An arginine projects from a strand of a PUA domain-containing protein from a Nitrososphaeria archaeon, offering a positive charge and a fan of hydrogen-bond donors beside a patch of leucines and tyrosines. The binder facing it is a nanobody of 121 residues. All structures and binding effects here are computed, not measured, and may be mistaken.

Target, possibly one domain of the protein: MAKTELLDIVRMVADYQFGNNVGPRMFPEDTVIEVSKKTGRPRYILLYGRLLATLRSSDGMLALTIDGGERLAEIIEWPRFRVVVHDACLDKVLKMKIVRVDWIKEVDRLLHPNEEVLVCTSDKRLIGVGKTQVSGQTILSSKRGTAVKVRDLKEEY

Starting nanobody: QVQLVESGGGLVQAGGSLRLSCAASGFTISDYNNHWYRQAPGKEREWVAAITLINDSIHYADSVKGRFTISRDNAKNTVYLQMNSLKPEDTAVYYCNVDKRYGGRSGDEYWGQGTQVTVSS

The predicted pose of the binder on its target:
Amino acid sequence: MAKTELLDIVRMVADYQFGNNVGPRMFPEDTVIEVSKKTGRPRYILLYGRLLATLRSSDGMLALTIDGGERLAEIIEWPRFRVVVHDACLDKVLKMKIVRVDWIKEVDRLLHPNEEVLVCTSDKRLIGVGKTQVSGQTILSSKRGTAVKVRDLKEEY
Amino acid sequence: QVQLVESGGGLVQAGGSLRLSCAASGFTISDYNNHWYRQAPGKEREWVAAITLINDSIHYADSVKGRFTISRDNAKNTVYLQMNSLKPEDTAVYYCNVDKRYGGRSGDEYWGQGTQVTVSS
């Protein structure tokens, strides 16, 4: 009962955030939701003992882990929620934990500022997850600036 | 040098019990998520149990709930899988796995070499 309601809630958040029918695909019946010890509220969304996402206290939206990002990438169409970094810039992304506008080869034009975003290589491999600072349209029209603040990166790609 | 070594596998009759051990060296096992996986011949590897870095929470696959218990002894740097009421369907190579892919960190993932469990009918 209460467990089923929590799963429905996080699925609805994913549907709202990432698109229709993303929720049930991203968070199947085996999904487990753990609480924050600090607040007692639902926080951590796990599948098979791996953390996929957290619920942000600030806005109730999902923040993805790498594992969550890889799962989302299998569900949503290319290039939705993605930025693609020039291969020559990948070492800079790893070092600085940002993606600058001029490092981006391809981007989802529909991105808004402050959205969860998947950082990918040109061969469509996920290397990181983070949050946009500007819209996808601004990325396409700008020569400078920070486009993404990276929250998590793979150590090897 | 990082190492995970499984032990405790063997041949057992249906209804019997085995305890698997996974001893870690070169790192502290409680700093990682701890998993057991298994792979039966001709099948894909499947997840069995975990102790996670999130509140040290413990999780089981539905197929083993109530029969298997995962535990950890931090002083011995070892994870265990107590397997009770074993069935022929539990026959597989069992693998210990650890990772730190958790909450905005990327880190190492390590696998053991596996230990064979065979449950005769």

Numbering runs sequentially along each chain, without an antibody scheme. The arginine is the target's Arg50, held by nanobody Asp99 and Glu109 of CDR3 and by framework Tyr37. CDR2 covers the neighbouring patch and reaches the target's Val35 and Lys37, while the tip of CDR3 hydrogen-bonds to the target's Asp152 and Leu153. Every substitution is in the nanobody, and each mutant is made from, and compared with, the best design so far.

The first mutant combines N55T in CDR2 with Y102R in CDR3, and is far less likely to bind, by the model. It cannot be placed reliably on the target. Asn55 normally hydrogen-bonds to the target's Val35 backbone, and Tyr102 rests on the target's Leu51. Threonine may lack the reach for the former, and arginine brings charge to the latter, but either could be responsible.

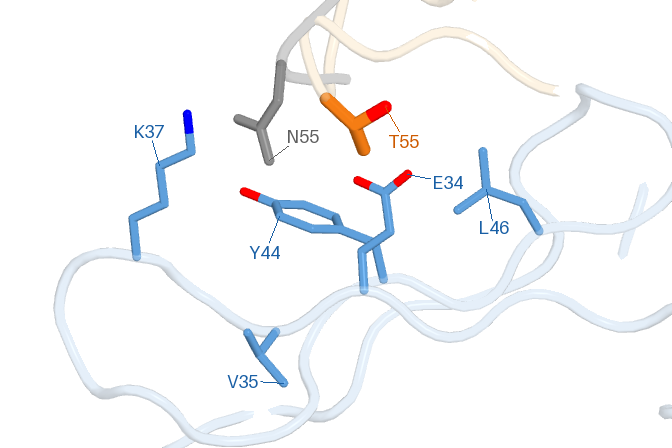
N55T beside target Glu34, Val35 and Lys37, with the old side chain gray, the new one orange and target residues blue, as in the other close-ups. These views use one predicted model apiece and draw its polar contacts as dashes; some don't hold up in repeat predictions, and the text doesn't count them.

With I54N, G103D and E109R, computed binding goes down steeply, and no dependable pose remains. Ile54 lies against the target's Glu34, Tyr44, Leu46 and Leu51, a largely nonpolar bed ill suited to an amide. E109R turns a salt-bridge partner of the target's Arg50 into a like charge, and G103D puts an acid near Leu51. Each is a plausible liability.

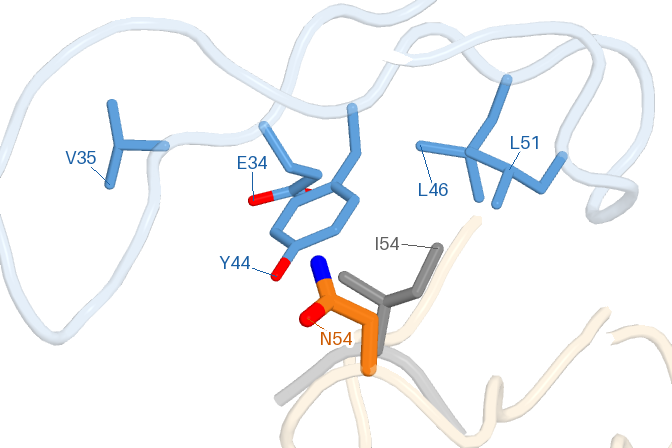
I54N, laid onto the earlier design's pose, near target Tyr44, Leu46 and Leu51.

A mutant carrying I58L, R101Y and G103S is expected to be a much weaker binder. Tyr101 settles against the target's Arg50 and Leu51, whereas the arginine only grazes Arg50 and Asp67. Ser103 gives up glycine's faint contact with Leu51, and position 58 has no lasting contact either way. These small changes do not explain so large a loss.

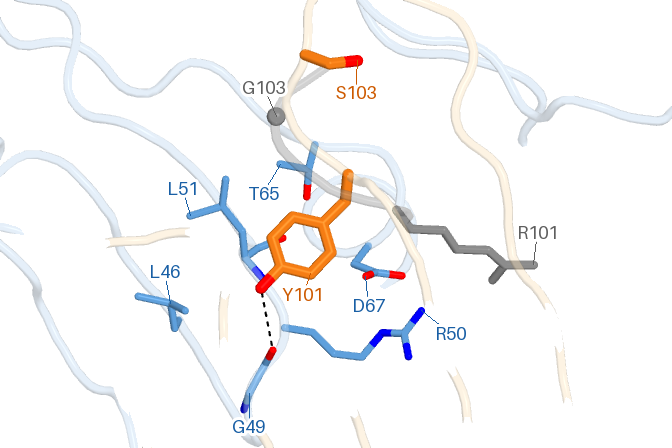
R101Y and G103S near target Arg50, Leu51 and Asp67.

When R105H and S106T alter the tip of CDR3, the modelled interface deteriorates severely. The position of the nanobody becomes uncertain. In the starting design, the Arg105 backbone bonds to the target's Asp152, and Ser106 to the backbone of its Leu153. Such bonds depend on loop geometry, which even threonine's extra methyl group might disturb.

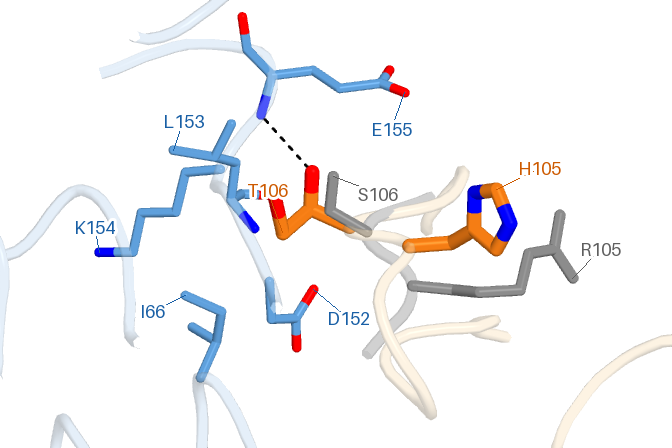
S106T and R105H near target Asp152, Leu153 and Lys154.

The pair A50Y and S106Y is far inferior by the score. No credible complex emerges after these two small side chains become rings. Nanobody Ala50, in CDR2, already brushes the target's Gly49, so there may be little room to grow. Tyrosine at 106 keeps a hydroxyl, but probably holds it too far out to reproduce serine's bond to the target backbone.

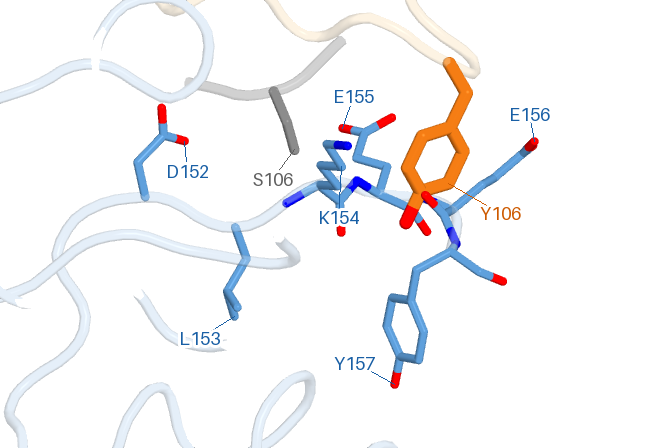
S106Y, laid onto the earlier design's pose, near target residues Asp152 to Tyr157.

Next come T52V, I54V and D108P, and the modelled interface improves. Val52 keeps threonine's contacts with the target's Leu46 and Gly49, with a methyl in place of the hydroxyl. The shorter Val54 retains only Tyr44 and Leu51, while Pro108 skims the target's Glu155. Nanobody Trp47 gains contact with Gly49 and Asn55 with Tyr44, and His59 trades the target's Val32 for a hydrogen bond to Glu34. CDR2 may be seated better, or proline may stiffen CDR3. All three substitutions are carried forward.

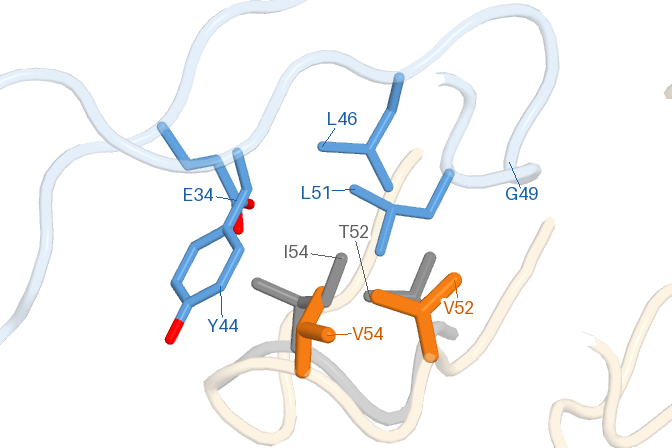
I54V and T52V beside target Tyr44, Leu46, Gly49 and Leu51.

Introducing S57H and D99G gives what is expected to be a weaker binder. His57, in CDR2, preserves serine's hydrogen bond to the target's Glu34 and also leans against it. Gly99 forfeits the salt bridge to the target's Arg50, and nanobody Arg101 loses its own to Asp67. A new backbone bond from Gly104 to the target's Arg151 apparently does not compensate for the lost charge pairs.

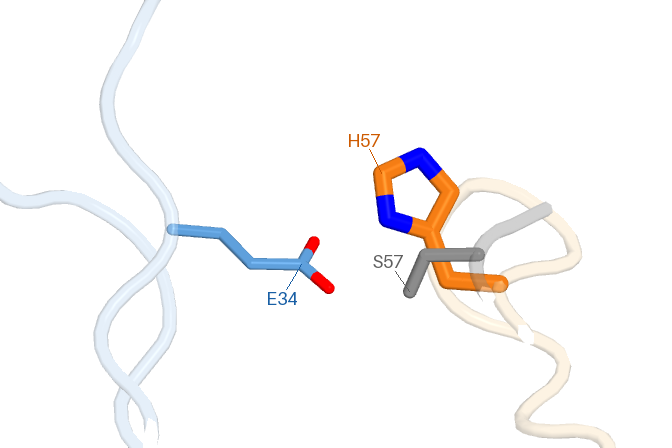
S57H beside target Glu34.

With A50L and G107N, computed binding goes down sharply. The mutant finds no convincing place on the target. Nanobody Ala50 and Gly107 make only glancing contact with the target's Gly49 and Glu155, respectively. A second enlargement at 50 strengthens the suspicion of crowding, although Gly107 may also permit a loop conformation that asparagine does not.

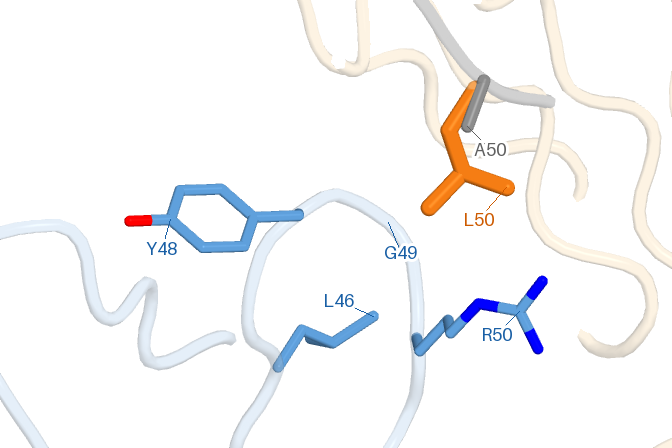
A50L, laid onto the earlier design's pose, near target Tyr48, Gly49 and Arg50.

The mutant with V52T, D99S and R101Y is about as likely to bind, by the model, and is not adopted. Thr52 makes the same contacts as valine. Ser99 loses the salt bridge to the target's Arg50, and Tyr101 loses the one to Asp67, but the ring lies on Leu51 and Thr65 and removes a positive charge near Arg50. Nanobody Ser57 and His59 also release the target's Glu34, while Val54 gains Leu46. Nonpolar contact and reduced repulsion may offset the polar losses.

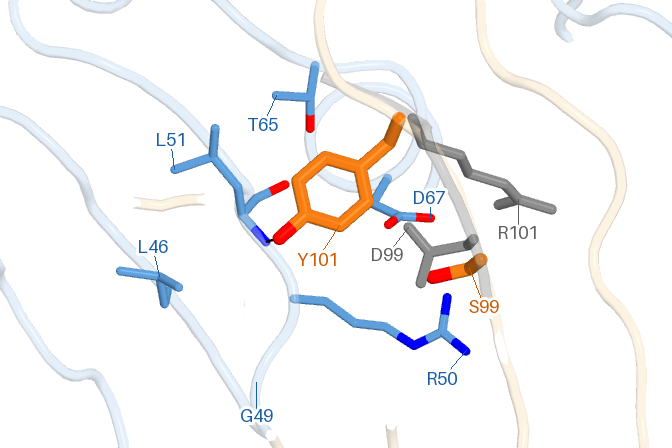
R101Y and D99S near target Arg50, Leu51, Thr65 and Asp67.

Changing adjacent CDR2 residues with V54A and N55R makes the nanobody far inferior by the score. Its pose is no longer well defined. Alanine probably cannot fill the space Val54 occupies against the target's Tyr44 and Leu51. Arginine displaces an amide bonded to the target's Glu34 and Val35, and brings positive charge near its Lys37.

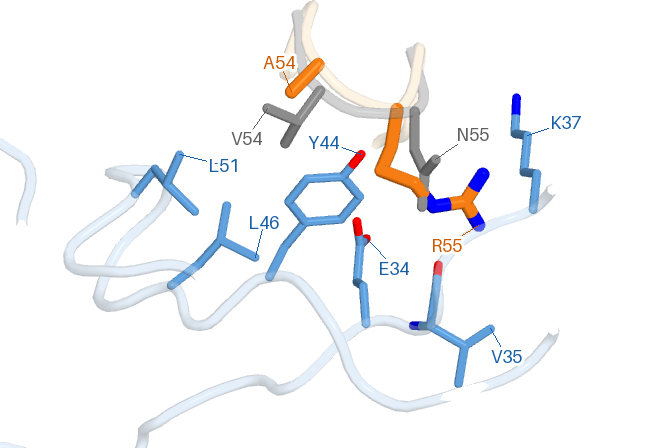
N55R and V54A, laid onto the earlier design's pose, near target Val35, Lys37, Tyr44 and Leu51.

V54Y together with P108H is expected to make a much weaker binder. Again the placement is unreliable. The hollow by the target's Tyr44 and Leu51 accepts valine or isoleucine but may be too confined for an aromatic ring. Histidine also removes whatever restraint Pro108 gives CDR3, so the causes cannot be separated.

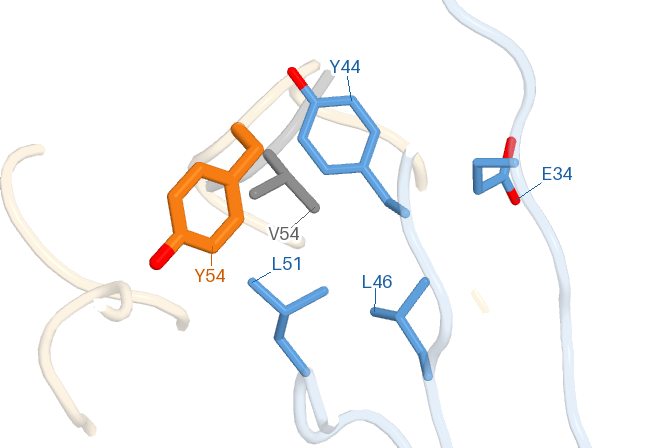
V54Y near target Tyr44, Leu46 and Leu51.

For R101H and P108D, the modelled interface deteriorates. His101 only grazes the target's Thr65, giving up arginine's salt bridge to Asp67 without making the fuller contacts seen with tyrosine. The restored Asp108 has no persistent partner. The lost bridge is a reasonable explanation, though the lost proline may contribute.

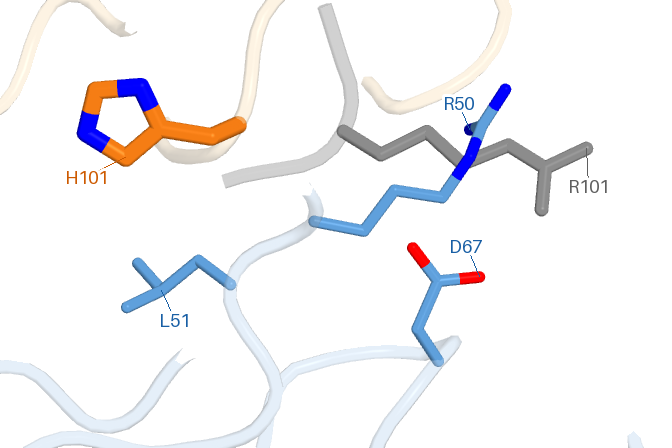
R101H near target Arg50, Leu51 and Asp67.

The mutant bearing R101S and Y102L is less likely to bind, by the model. Ser101 cannot form a salt bridge with the target's Asp67, and Leu102 merely brushes Leu51, whereas tyrosine covers both Leu51 and Thr65. Nanobody Asn97 and Ser106 gain hydrogen bonds to the target's Arg50 and Asp152, respectively, but these seem insufficient with both side chains withdrawn.

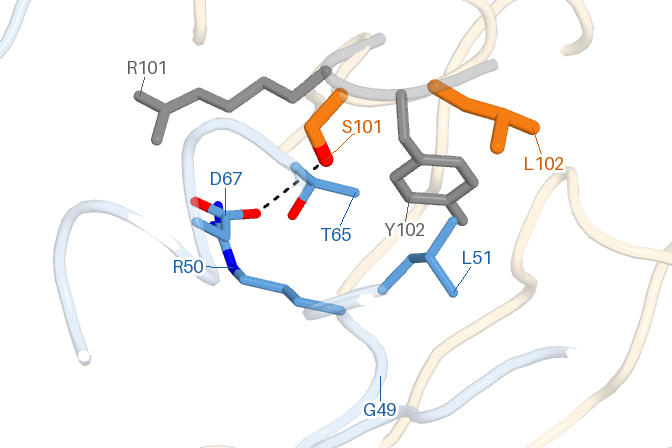
R101S and Y102L near target Leu51, Thr65 and Asp67.

With N55Q and G103V, computed binding goes up. Gln55, longer by a methylene, keeps the bond to the target's Val35 backbone, adds one to the Lys37 backbone and lies along Ser36, although it and nanobody His59 let go of Glu34. Val103 has no consistent contact, while the Ser106 backbone gains a bond to the target's Asp152. The longer amide is the more visible explanation, but valine could be shaping CDR3. Both substitutions are kept.

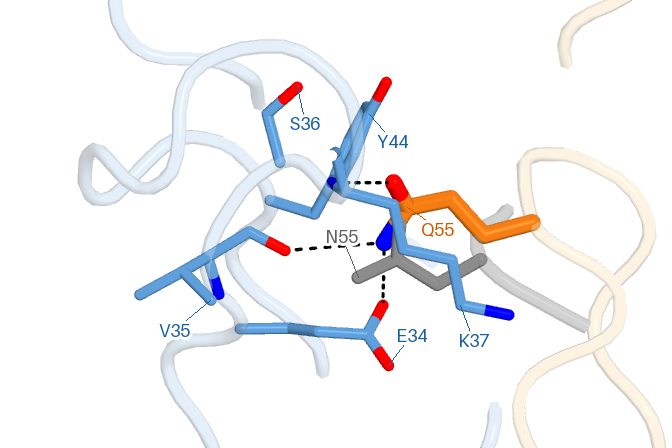
N55Q beside target Val35, Ser36, Lys37 and Tyr44.

Combining S57V, N97V and S106N proves inferior by the score. Val57 touches the target's Glu34 but cannot hydrogen-bond through its side chain, and Val97 loses a faint contact with Arg50. Asn106 meets the target's Ile66 and still bonds to Leu153, but lacks serine's bonds to Asp152 and Glu155. The thinner hydrogen-bond network probably accounts for the decline.

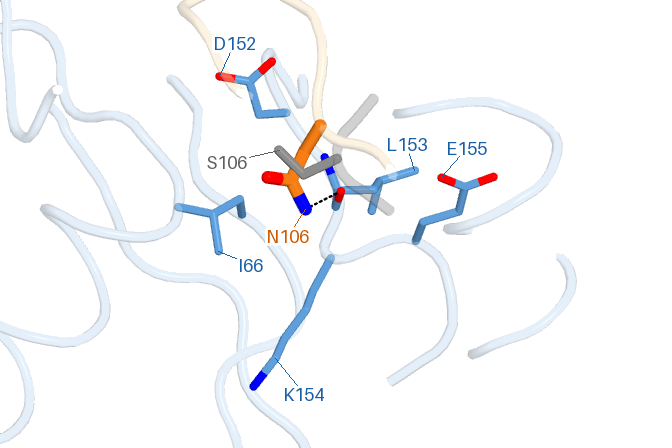
S106N near target Ile66, Asp152, Leu153 and Glu155.

The pair D56G and Y102A is expected to give a stronger binder. Position 56, in CDR2, has no stable contact before or after, and Ala102 replaces tyrosine's contact with the target's Thr65 by light touches on Leu51, Thr65 and Asp152. The gains lie elsewhere: nanobody Val103 reaches the target's Thr54, Arg101 meets Ile66, and His59 recovers its bond to Glu34, although a few other contacts lapse. Removing the ring may let CDR3 settle closer, or glycine may ease the CDR2 turn. This becomes the best design so far.

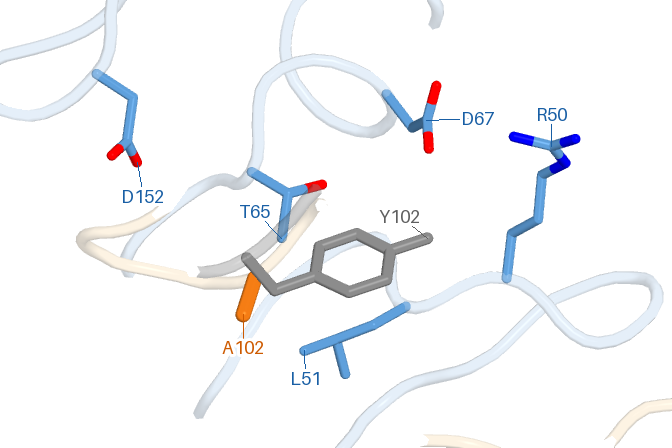
Y102A near target Leu51, Thr65 and Asp152.

With A50I and H59N, the modelled interface deteriorates drastically, leaving no trustworthy pose. Nanobody Ala50 by now sits directly against the target's Gly49, and isoleucine is the third larger residue here to accompany such a collapse. Crowding fits all three cases, although asparagine may also fail to replace His59 at the target's Glu34.

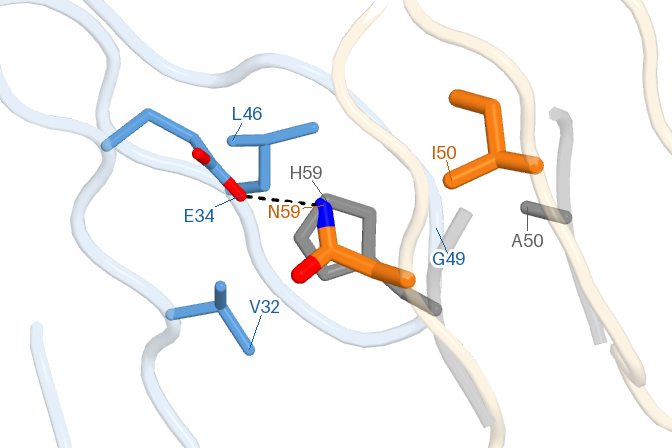
H59N and A50I near target Glu34, Leu46 and Gly49.

A mutant with V52A, S57G and R101Y is much less likely to bind, by the model. Ala52 hardly reaches the target's Leu46, Gly57 loses the hydrogen bond to Glu34, and Tyr101 gives up Ile66 and Asp67 for slight contacts with Thr65 and Asp152. The pose shifts, pulling nanobody Trp47 and Ala50 off the target's Gly49, and Val103 off its Thr54. Several supports appear to have weakened at once.

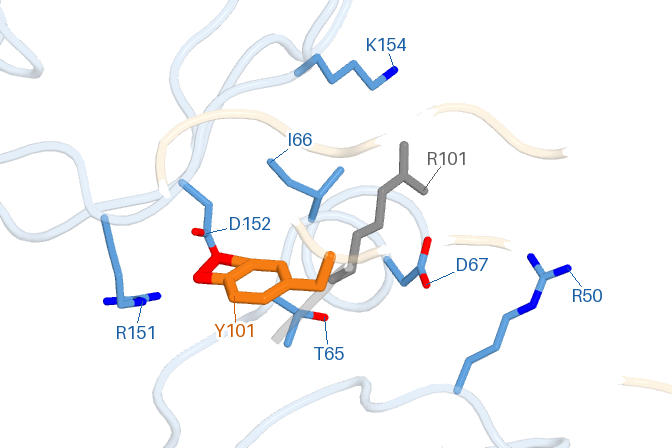
R101Y near target Arg50, Thr65, Ile66, Asp67 and Asp152.

The best design overall carries T52V, I54V, N55Q, D56G, Y102A, G103V and D108P. Its interface is predicted with confidence, and it is expected to be a far stronger binder than the starting nanobody.

Final nanobody: QVQLVESGGGLVQAGGSLRLSCAASGFTISDYNNHWYRQAPGKEREWVAAIVLVQGSIHYADSVKGRFTISRDNAKNTVYLQMNSLKPEDTAVYYCNVDKRAVGRSGPEYWGQGTQVTVSS

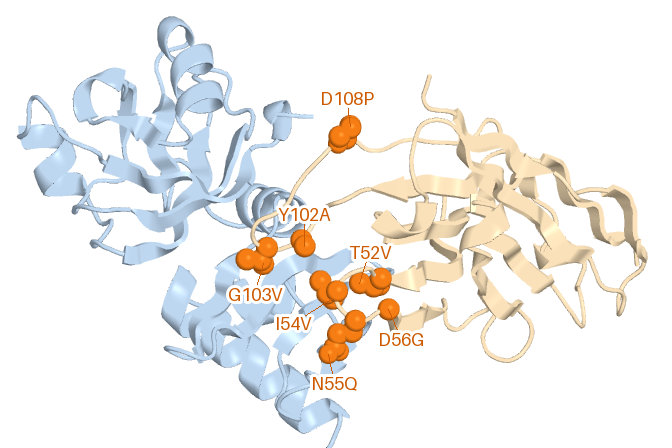
The whole final complex, with the target pale blue, the nanobody pale orange and side chains that differ from the start as orange spheres.

Every mutant changes several residues, so the preferences at individual positions are inferences. Around the target's Arg50, the predictions favor acids at nanobody positions 99 and 109, supported by hydrogen bonds from Tyr37 and Asn97. They favor arginine at 101, paired with the target's Asp67, although tyrosine is tolerated in one combination that also has serine at 99.

Over the target's Tyr44, Leu46, Tyr48 and Gly49, they favor compact side chains beside framework Trp47: alanine at 50, valine or threonine at 52, and valine at 54. The polar edge from the target's Glu34 to Lys37 suits glutamine at 55, serine at 57 and histidine at 59, with glycine at 56 in the turn. In CDR3, they favor alanine at 102, valine at 103 against the target's Thr54, Ala63 and Arg151, and an unchanged tip, with Ser106 bonded to the target's Leu153 and proline following at 108.

The predictions argue against enlarging position 50, making 54 polar, tiny or aromatic, reversing the charge at 109, replacing Ser106, and giving up hydrogen bonds to the target's Glu34 without a gain elsewhere.